# Tuning a helical minibinder against a Paenibacillus phosphatase

The starting design is a 69-residue minibinder whose three helices lie against a largely helical patch of its target, a fructose-1,6-bisphosphatase/inositol monophosphatase family enzyme from Paenibacillus rhizosphaerae.

Target: MAQKTKLADALLVTAPPNKGEKGPENVRLTAWSTGKLLPETTVIRMLGSVALQMAYVACGRMDAYWEHGQEVYDWMAGALLIEEAGGIATDMDGGPFTWGASGVIAGSRELCSGITGVLGY

Starting design: MAEEIRSGRFSVATLVEIRDRVEEHQAYLRAEPIYGDSPEGFEILRRLSRQFLRKLLPEALAEIEAAEN

Predicted starting complex, target first:
């Protein structure tokens, strides 16, 4: 995992969970959060695969991942991989990644805290 | 294990294999979509995914070591 602590230096990855009844809301949330984070970071990428993007965070090719919604099947293995690499995974508000989470933020503790702070959770 | 992950030694080919294996795992669990509907199901999902990774990661590390030799 990357050793970056400053959000301004961070390479972020995300995806908009656009399926199901909550898809339109999650796309709006992703547009909103991307708009908040983009001016505060180096770059934001959407690389397509959630699993690949989270693996990139774990190995340090990207710095942190975030996603709104409840796509726990998409996130669980990636979140655990990031934890094995020395990172953390949280809910959007910085609380633990548990049942009922409104999303996931995964990366270093400092970057996850920075993302939560910028989004105002 | 954690040091090898942190160092970024995984090749793109290895990361693609990790992605494919992870997506197969996710599809397998999603075929019985009971894990996301309760706190108990969520913790089962976590446990099964942790077991899956404990098998996957040694295989990926072995491929890196073989490629370096």
């Amino acid at each position: 995992m990357a050793q970056k602590t400053k959000l301004a230096d961070a390479l972020l990855v995300t995806a908009p969970p656009n399926k199901g009844e909550k898809g339109p809301e999650n796309v709006r949330l992703t547009a909103w959060s991307t708009g908040k984070l983009l001016p505060e970071t180096t770059v934001i990428r959407m690389l397509g695969s959630v699993a690949l993007q989270m693996a990139y965070v774990a190995c340090g090719r990207m710095d942190a991942y975030w996603e709104h919604g409840q796509e726990v099947y998409d996130w669980m293995a990636g979140a655990l991989l990031i934890e094995e690499a020395g990172g953390i995974a949280t809910d959007m508000d910085g609380g633990p990644f548990t049942w009922g989470a409104s999303g996931v933020i995964a990366g270093s503790r400092e970057l996850c805290s920075g993302i939560t702070g910028v989004l105002g959770y | 294990m954690a040091e090898e992950i942190r160092s970024g030694r995984f090749s793109v080919a290895t990361l693609v294999e990790i992605r494919d294996r992870v997506e197969e795992h996710q599809a397998y669990l999603r075929a019985e979509p009971i894990y996301g509907d309760s706190p108990e199901g969520f913790e089962i999902l976590r446990r099964l995914s942790r077991q899956f990774l404990r098998k996957l990661l040694p295989e990926a590390l072995a491929e890196i070591e073989a490629a370096e030799n």

Binder helix 1 rests Ile5 and Arg6 against target Ala85. Helix 2 runs past target Ala51 and Leu52 toward Tyr73 and Asp74, the latter forming a salt bridge with binder Arg30. Helix 3 covers target Met76, Leu80 and Leu81, and sets its Phe42 against the target loop from Phe97 to Trp99.

All structures and binding effects here are computed, and would take experiments to confirm.

## Step 1: P58R

With P58R, the design is predicted to bind better and becomes the baseline, the design on which the next swap is made. Neither side chain has a lasting target contact. Elsewhere, binder Ala2, Arg6 and Arg54 gain contacts with target Ala85, Met1 and Glu84, respectively. Proline disrupts helical hydrogen bonding, so its removal may help helix 3 settle.

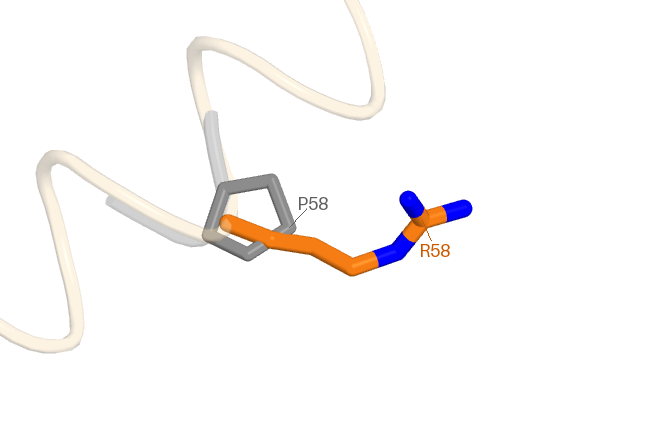
P58R, with the old side chain gray and the new one orange; target residues, otherwise blue, are too distant to appear. In every panel, a dashed line is a polar contact in that particular model; the discussion ignores those that don't recur across predictions.

## Step 2: V16A

V16A leaves predicted binding about the same, so valine stays. Both side chains only graze target Leu52 from helix 2, which suggests that trimming this one removes little useful surface.

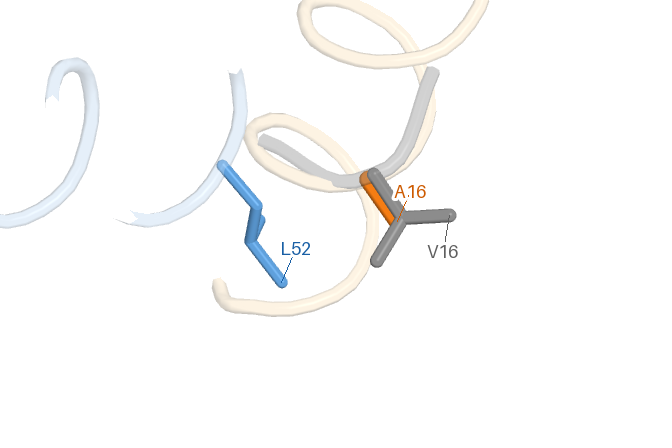
V16A beside target Leu52.

## Step 3: A2L

The A2L variant is predicted to bind worse and is dropped. Leucine keeps alanine's contact with target Ala85 and also reaches Glu84. However, binder Ile5 and Arg54 lose Glu84, and binder Arg6 loses target Met1. The larger residue in helix 1 may gain its contact at its neighbours' expense.

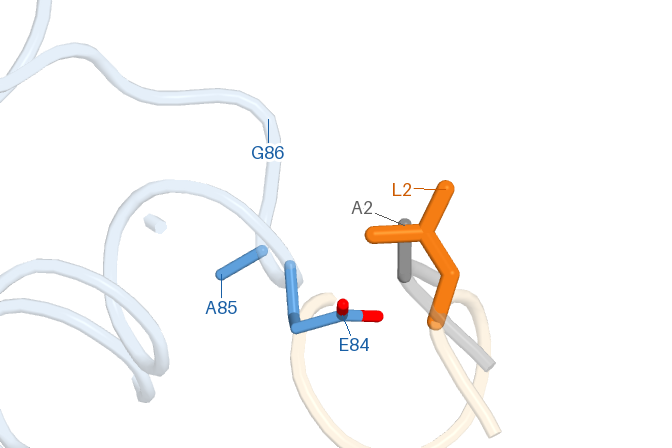
A2L with target Glu84, Ala85 and Gly86.

## Step 4: A2I

A2I also gives a design predicted to bind worse, and alanine remains. Like leucine, isoleucine touches target Glu84 and Ala85 while binder Arg6 parts from target Met1. Extra bulk seems to disturb the way helix 1 sits in this baseline.

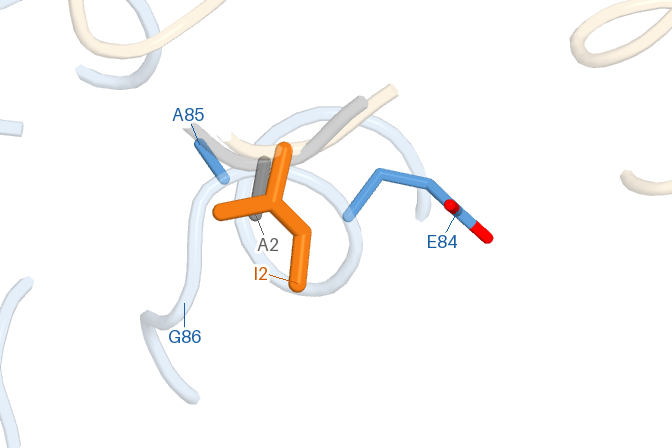
A2I near target Glu84, Ala85 and Gly86.

## Step 5: L45F/L53W

The double swap L45F/L53W makes no clear difference to predicted binding and is not kept. In helix 3, Phe45 meets target Tyr73 and Met76, as leucine did. Trp53 retains target Leu80 and Leu81 and adds Ala77, including a hydrogen bond to its backbone. Contacts elsewhere are both gained and lost, so the aromatic rings appear to rearrange the fit without improving it.

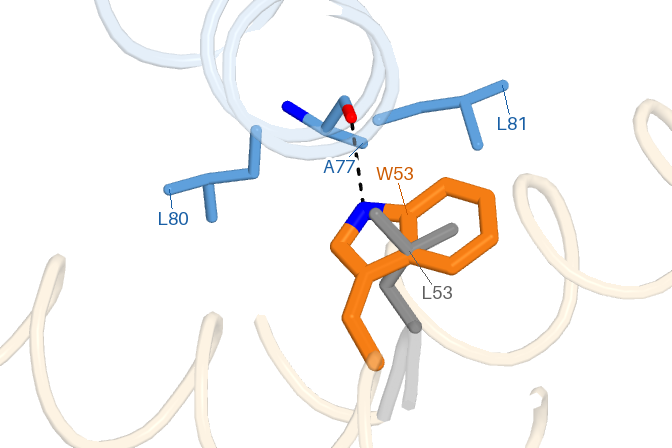
L53W among target Ala77, Leu80 and Leu81.

## Step 6: I5A/L29R

With I5A/L29R, the design is predicted to bind about as well as before, and the baseline stands. Binder Ile5 lay against target Ala58, Glu84 and Ala85, whereas alanine only skims Glu84. Arg29 gives up leucine's contact with target Tyr73. New helix 2 contacts, from Val12 to target Tyr56 and Arg61 and from Leu15 to target Ala58, may compensate.

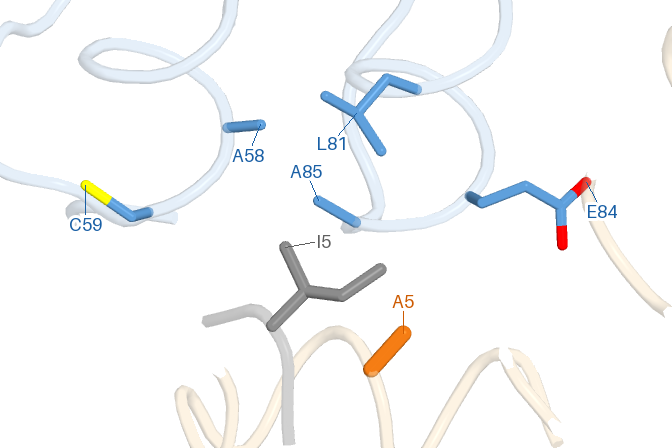
I5A with target Ala58, Cys59, Leu81, Glu84 and Ala85.

## Step 7: R19K

After R19K, predicted binding is essentially unchanged, so arginine stays. Lysine preserves the helix 2 contacts with target Ala51 and Leu52 and adds target Ser49. One long, positively charged chain apparently serves much like another beside these nonpolar residues.

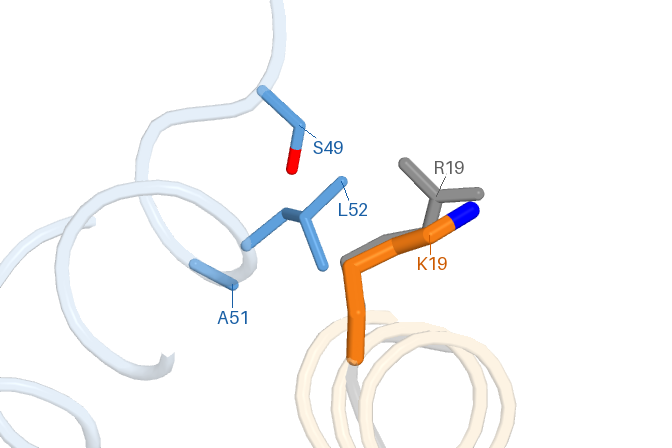
R19K beside target Ser49, Ala51 and Leu52.

## Step 8: R50Q/R54Y

The R50Q/R54Y design is predicted to bind worse and is set aside. In helix 3, Arg50 lay against target Leu80, and Arg54 formed a salt bridge with target Glu84. Their replacements scarcely reach those partners. Losing positive charge beside an acidic part of the target is a plausible cause, though the two swaps cannot be separated.

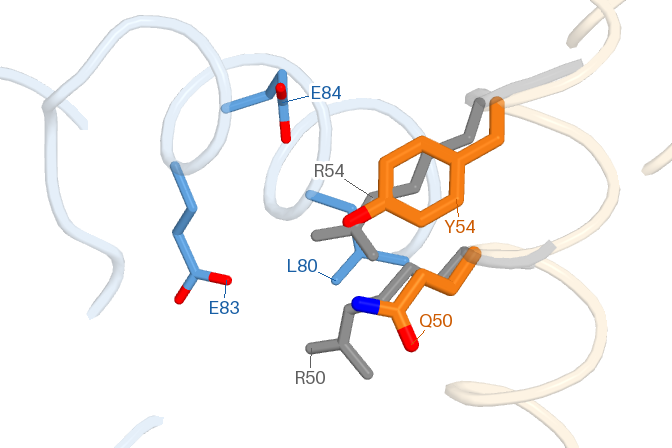
R50Q/R54Y facing target Leu80, Glu83 and Glu84.

## Step 9: R6M/R50M

Combining R6M/R50M yields a design predicted to bind worse, so both arginines stay. Met6 cannot make arginine's hydrogen bond to the backbone of target Ala85 and only brushes Met1. Met50 still covers target Leu80 and reaches Glu84, while binder Arg54 loses its packing there. Methionine offers length without charge, and either swap could be responsible.

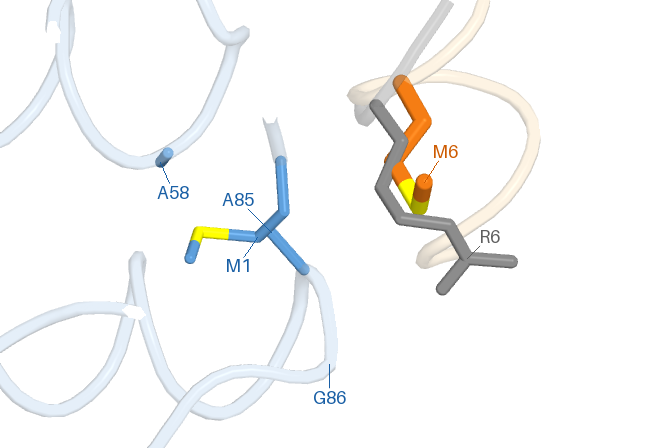
R6M with target Met1, Ala58, Ala85 and Gly86.

## Step 10: P33Y

P33Y has little effect on predicted binding and is not adopted. In the loop after helix 2, binder Pro33 and Gly36 made backbone hydrogen bonds to target Tyr73. Both disappear, and the new ring makes only glancing contact, suggesting that these bonds contribute little overall.

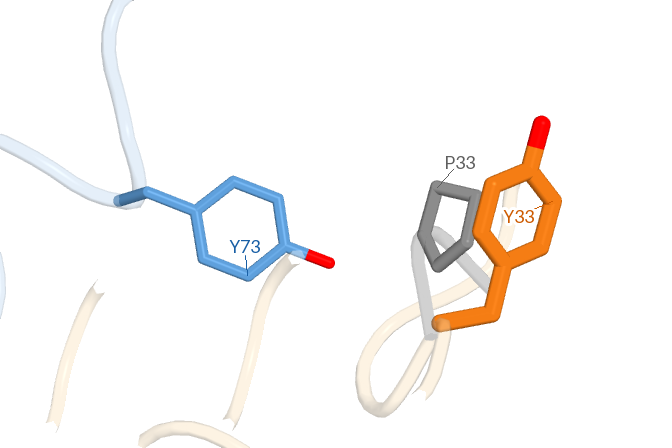
P33Y beside target Tyr73.

## Step 11: R30K/R50T

With R30K/R50T, the binder is predicted to bind worse, and the baseline holds. Lysine keeps the charge of Arg30 but loses both target Tyr73 and the Asp74 salt bridge. Binder Gln26 and Leu29 also lose their packing against Tyr73. The short Thr50 hardly reaches target Leu80, so poorer coverage at either site could explain the result.

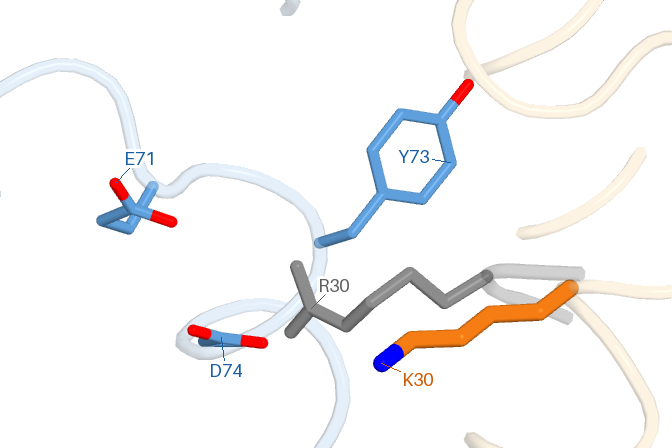
R30K near target Glu71, Tyr73 and Asp74.

## Step 12: L57M

The L57M variant is predicted to bind worse, so leucine is retained. Both helix 3 residues touch target Leu81, and that contact does not explain the difference. The cost may be indirect, since binder Ala2, Ile5 and Arg6 lose contacts with target Ala85, Glu84 and Met1, respectively.

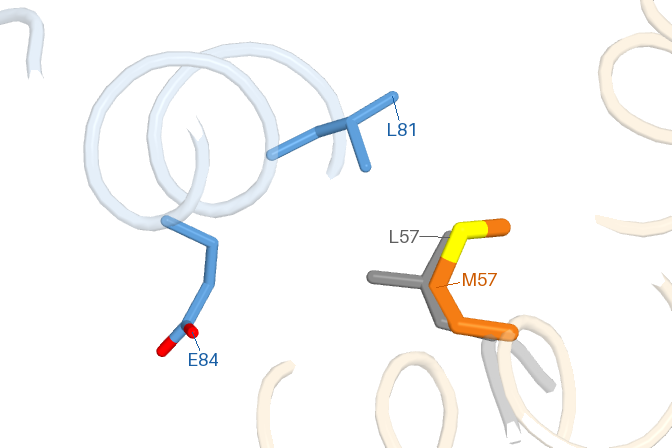
L57M with target Leu81 and Glu84.

## Step 13: D20R/R30M

D20R/R30M produces a design predicted to bind better, which becomes the baseline. Position 20 has no persistent target contact with either charge. Met30 keeps target Tyr73 but gives up the Asp74 salt bridge. Earlier in helix 2, Val12 gains target Tyr56 and Arg61, and Leu15 moves from target Tyr56 to Leu81. Methionine suits an aromatic neighbour, but the benefit could come from either swap or both.

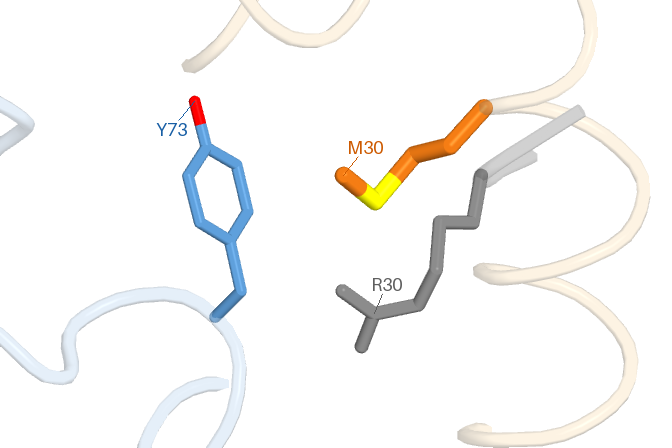
R30M beside target Tyr73, with the old binder laid onto the new pose.

## Step 14: S49A

S49A leaves the design predicted to bind about equally well, and serine stays. Either small residue in helix 3 only brushes target Met76 and Leu80, so the hydroxyl seems dispensable. Binder Gln26 gains a hydrogen bond to the backbone of target Tyr73, without evident benefit.

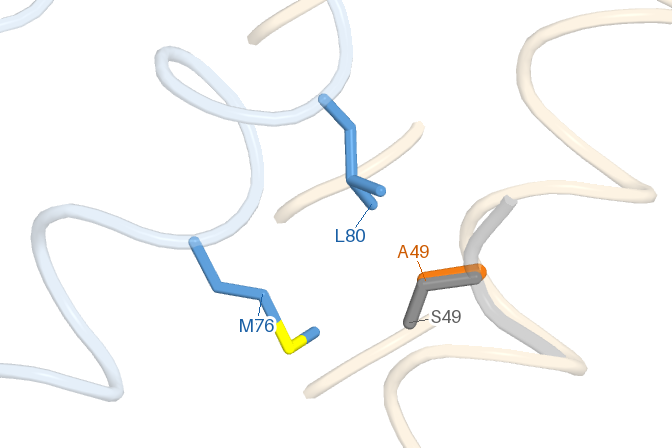
Binder S49A near target Met76 and Leu80.

## Step 15: R19I

The R19I design is predicted to bind better and takes over as the baseline. Arginine touched target Ala51 and Ala77 and donated a hydrogen bond to the Asp74 backbone. Isoleucine instead nestles among target Ala51, Ala55, Gly78 and Leu81, and binder Leu57 also picks up Leu81. This nonpolar hollow probably prefers a hydrocarbon side chain to a charged one that must shed water.

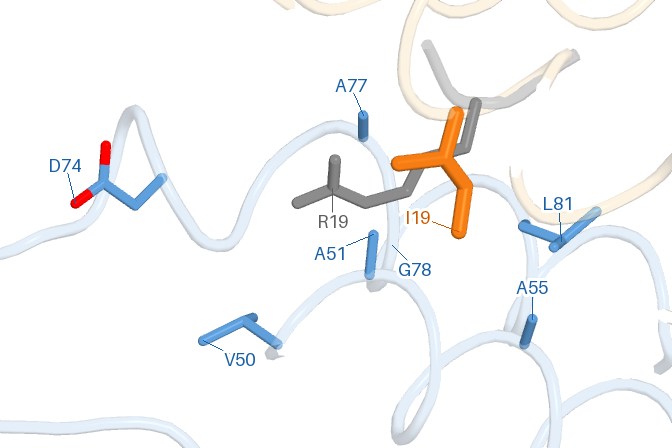
R19I among target Ala51, Ala55, Asp74, Ala77, Gly78 and Leu81.

## Step 16: S49A

Repeated on the new baseline, S49A again leaves predicted binding much the same and is not kept. Contact with target Met76 and Leu80 remains marginal, and the other contacts hold steady.

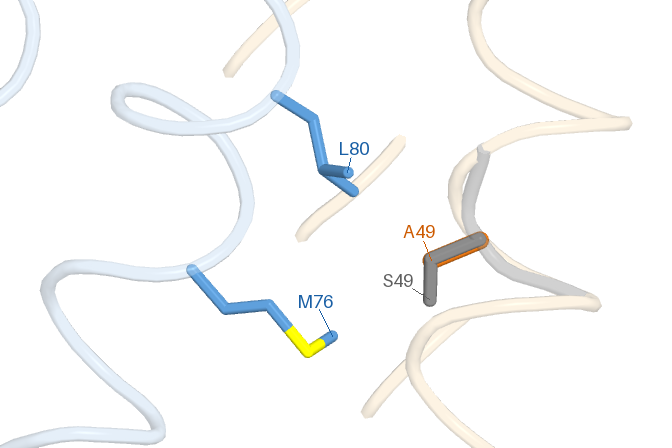
Binder S49A beside target Met76 and Leu80.

## Step 17: I19M

With I19M, predicted binding is about level, so isoleucine stays. Methionine occupies the same hollow and adds target Ala77, while binder Val16 loses target Ala51. Taken with lysine's result, this suggests that nonpolar character matters more here than exact shape.

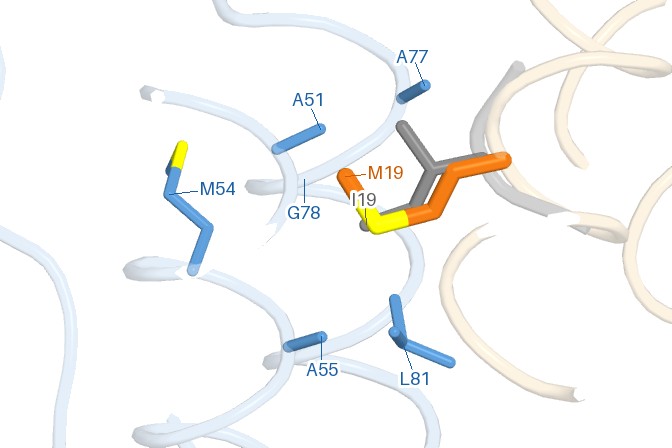
I19M among target Ala51, Met54, Ala55, Ala77, Gly78 and Leu81.

## Step 18: A2I

On this baseline, A2I brings no appreciable change in predicted binding, and alanine stays. Isoleucine touches target Gly86 as well as Ala85, while binder Arg6 shifts its hydrogen bonding from the Ala85 backbone to those of target Val57 and Ala58. That alternative may explain why the swap is tolerated here, unlike in step 4.

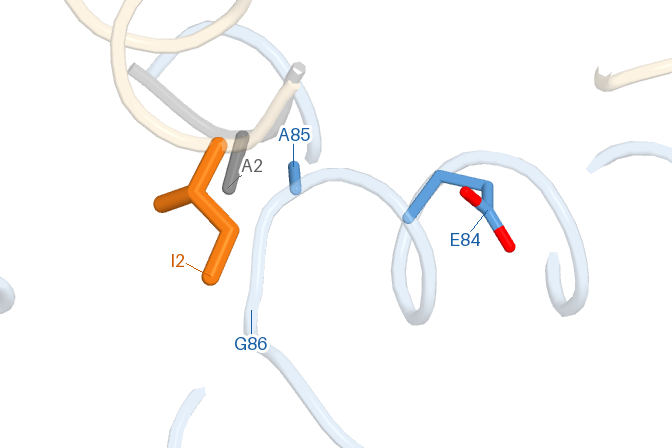
A2I with target Glu84, Ala85 and Gly86.

## The resulting design

The best design carries R19I/D20R/R30M/P58R. It is predicted to bind far better than the start, with a confidently modelled interface.

Final design: MAEEIRSGRFSVATLVEIIRRVEEHQAYLMAEPIYGDSPEGFEILRRLSRQFLRKLLREALAEIEAAEN

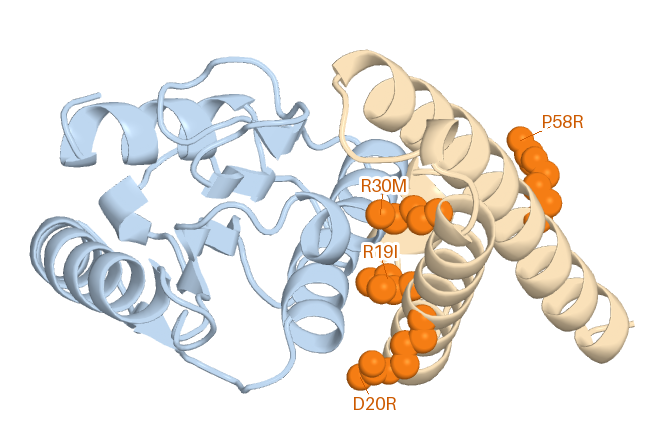
The final complex, with the target pale blue, the binder pale orange and side chains that differ from the start as orange spheres.

## What this target wants

The predictions favor nonpolar coverage of the target's helices. The clearest case is binder position 19, where isoleucine or methionine fits among target Ala51, Ala55, Gly78 and Leu81. Binder Leu45, Leu53 and Leu57 extend that coverage across target Tyr73, Met76, Leu80 and Leu81. Binder Phe42 and Arg46 engage the target's Phe97 loop, although neither was varied.

At the rim, the predictions favor keeping binder Arg50 and Arg54 opposite target Glu83 and Glu84, and binder Arg6 by the target's Ala85 backbone. Every design replacing one is predicted to bind worse, though all involved paired swaps. Binder Met30 against target Tyr73 is favored together with Arg20, and arginine is preferred to proline at position 58.

The models argue against charge at position 19 and methionine at 57. Larger residues at position 2 are neutral at best, and aromatic rings placed together at 45 and 53 bring no predicted gain.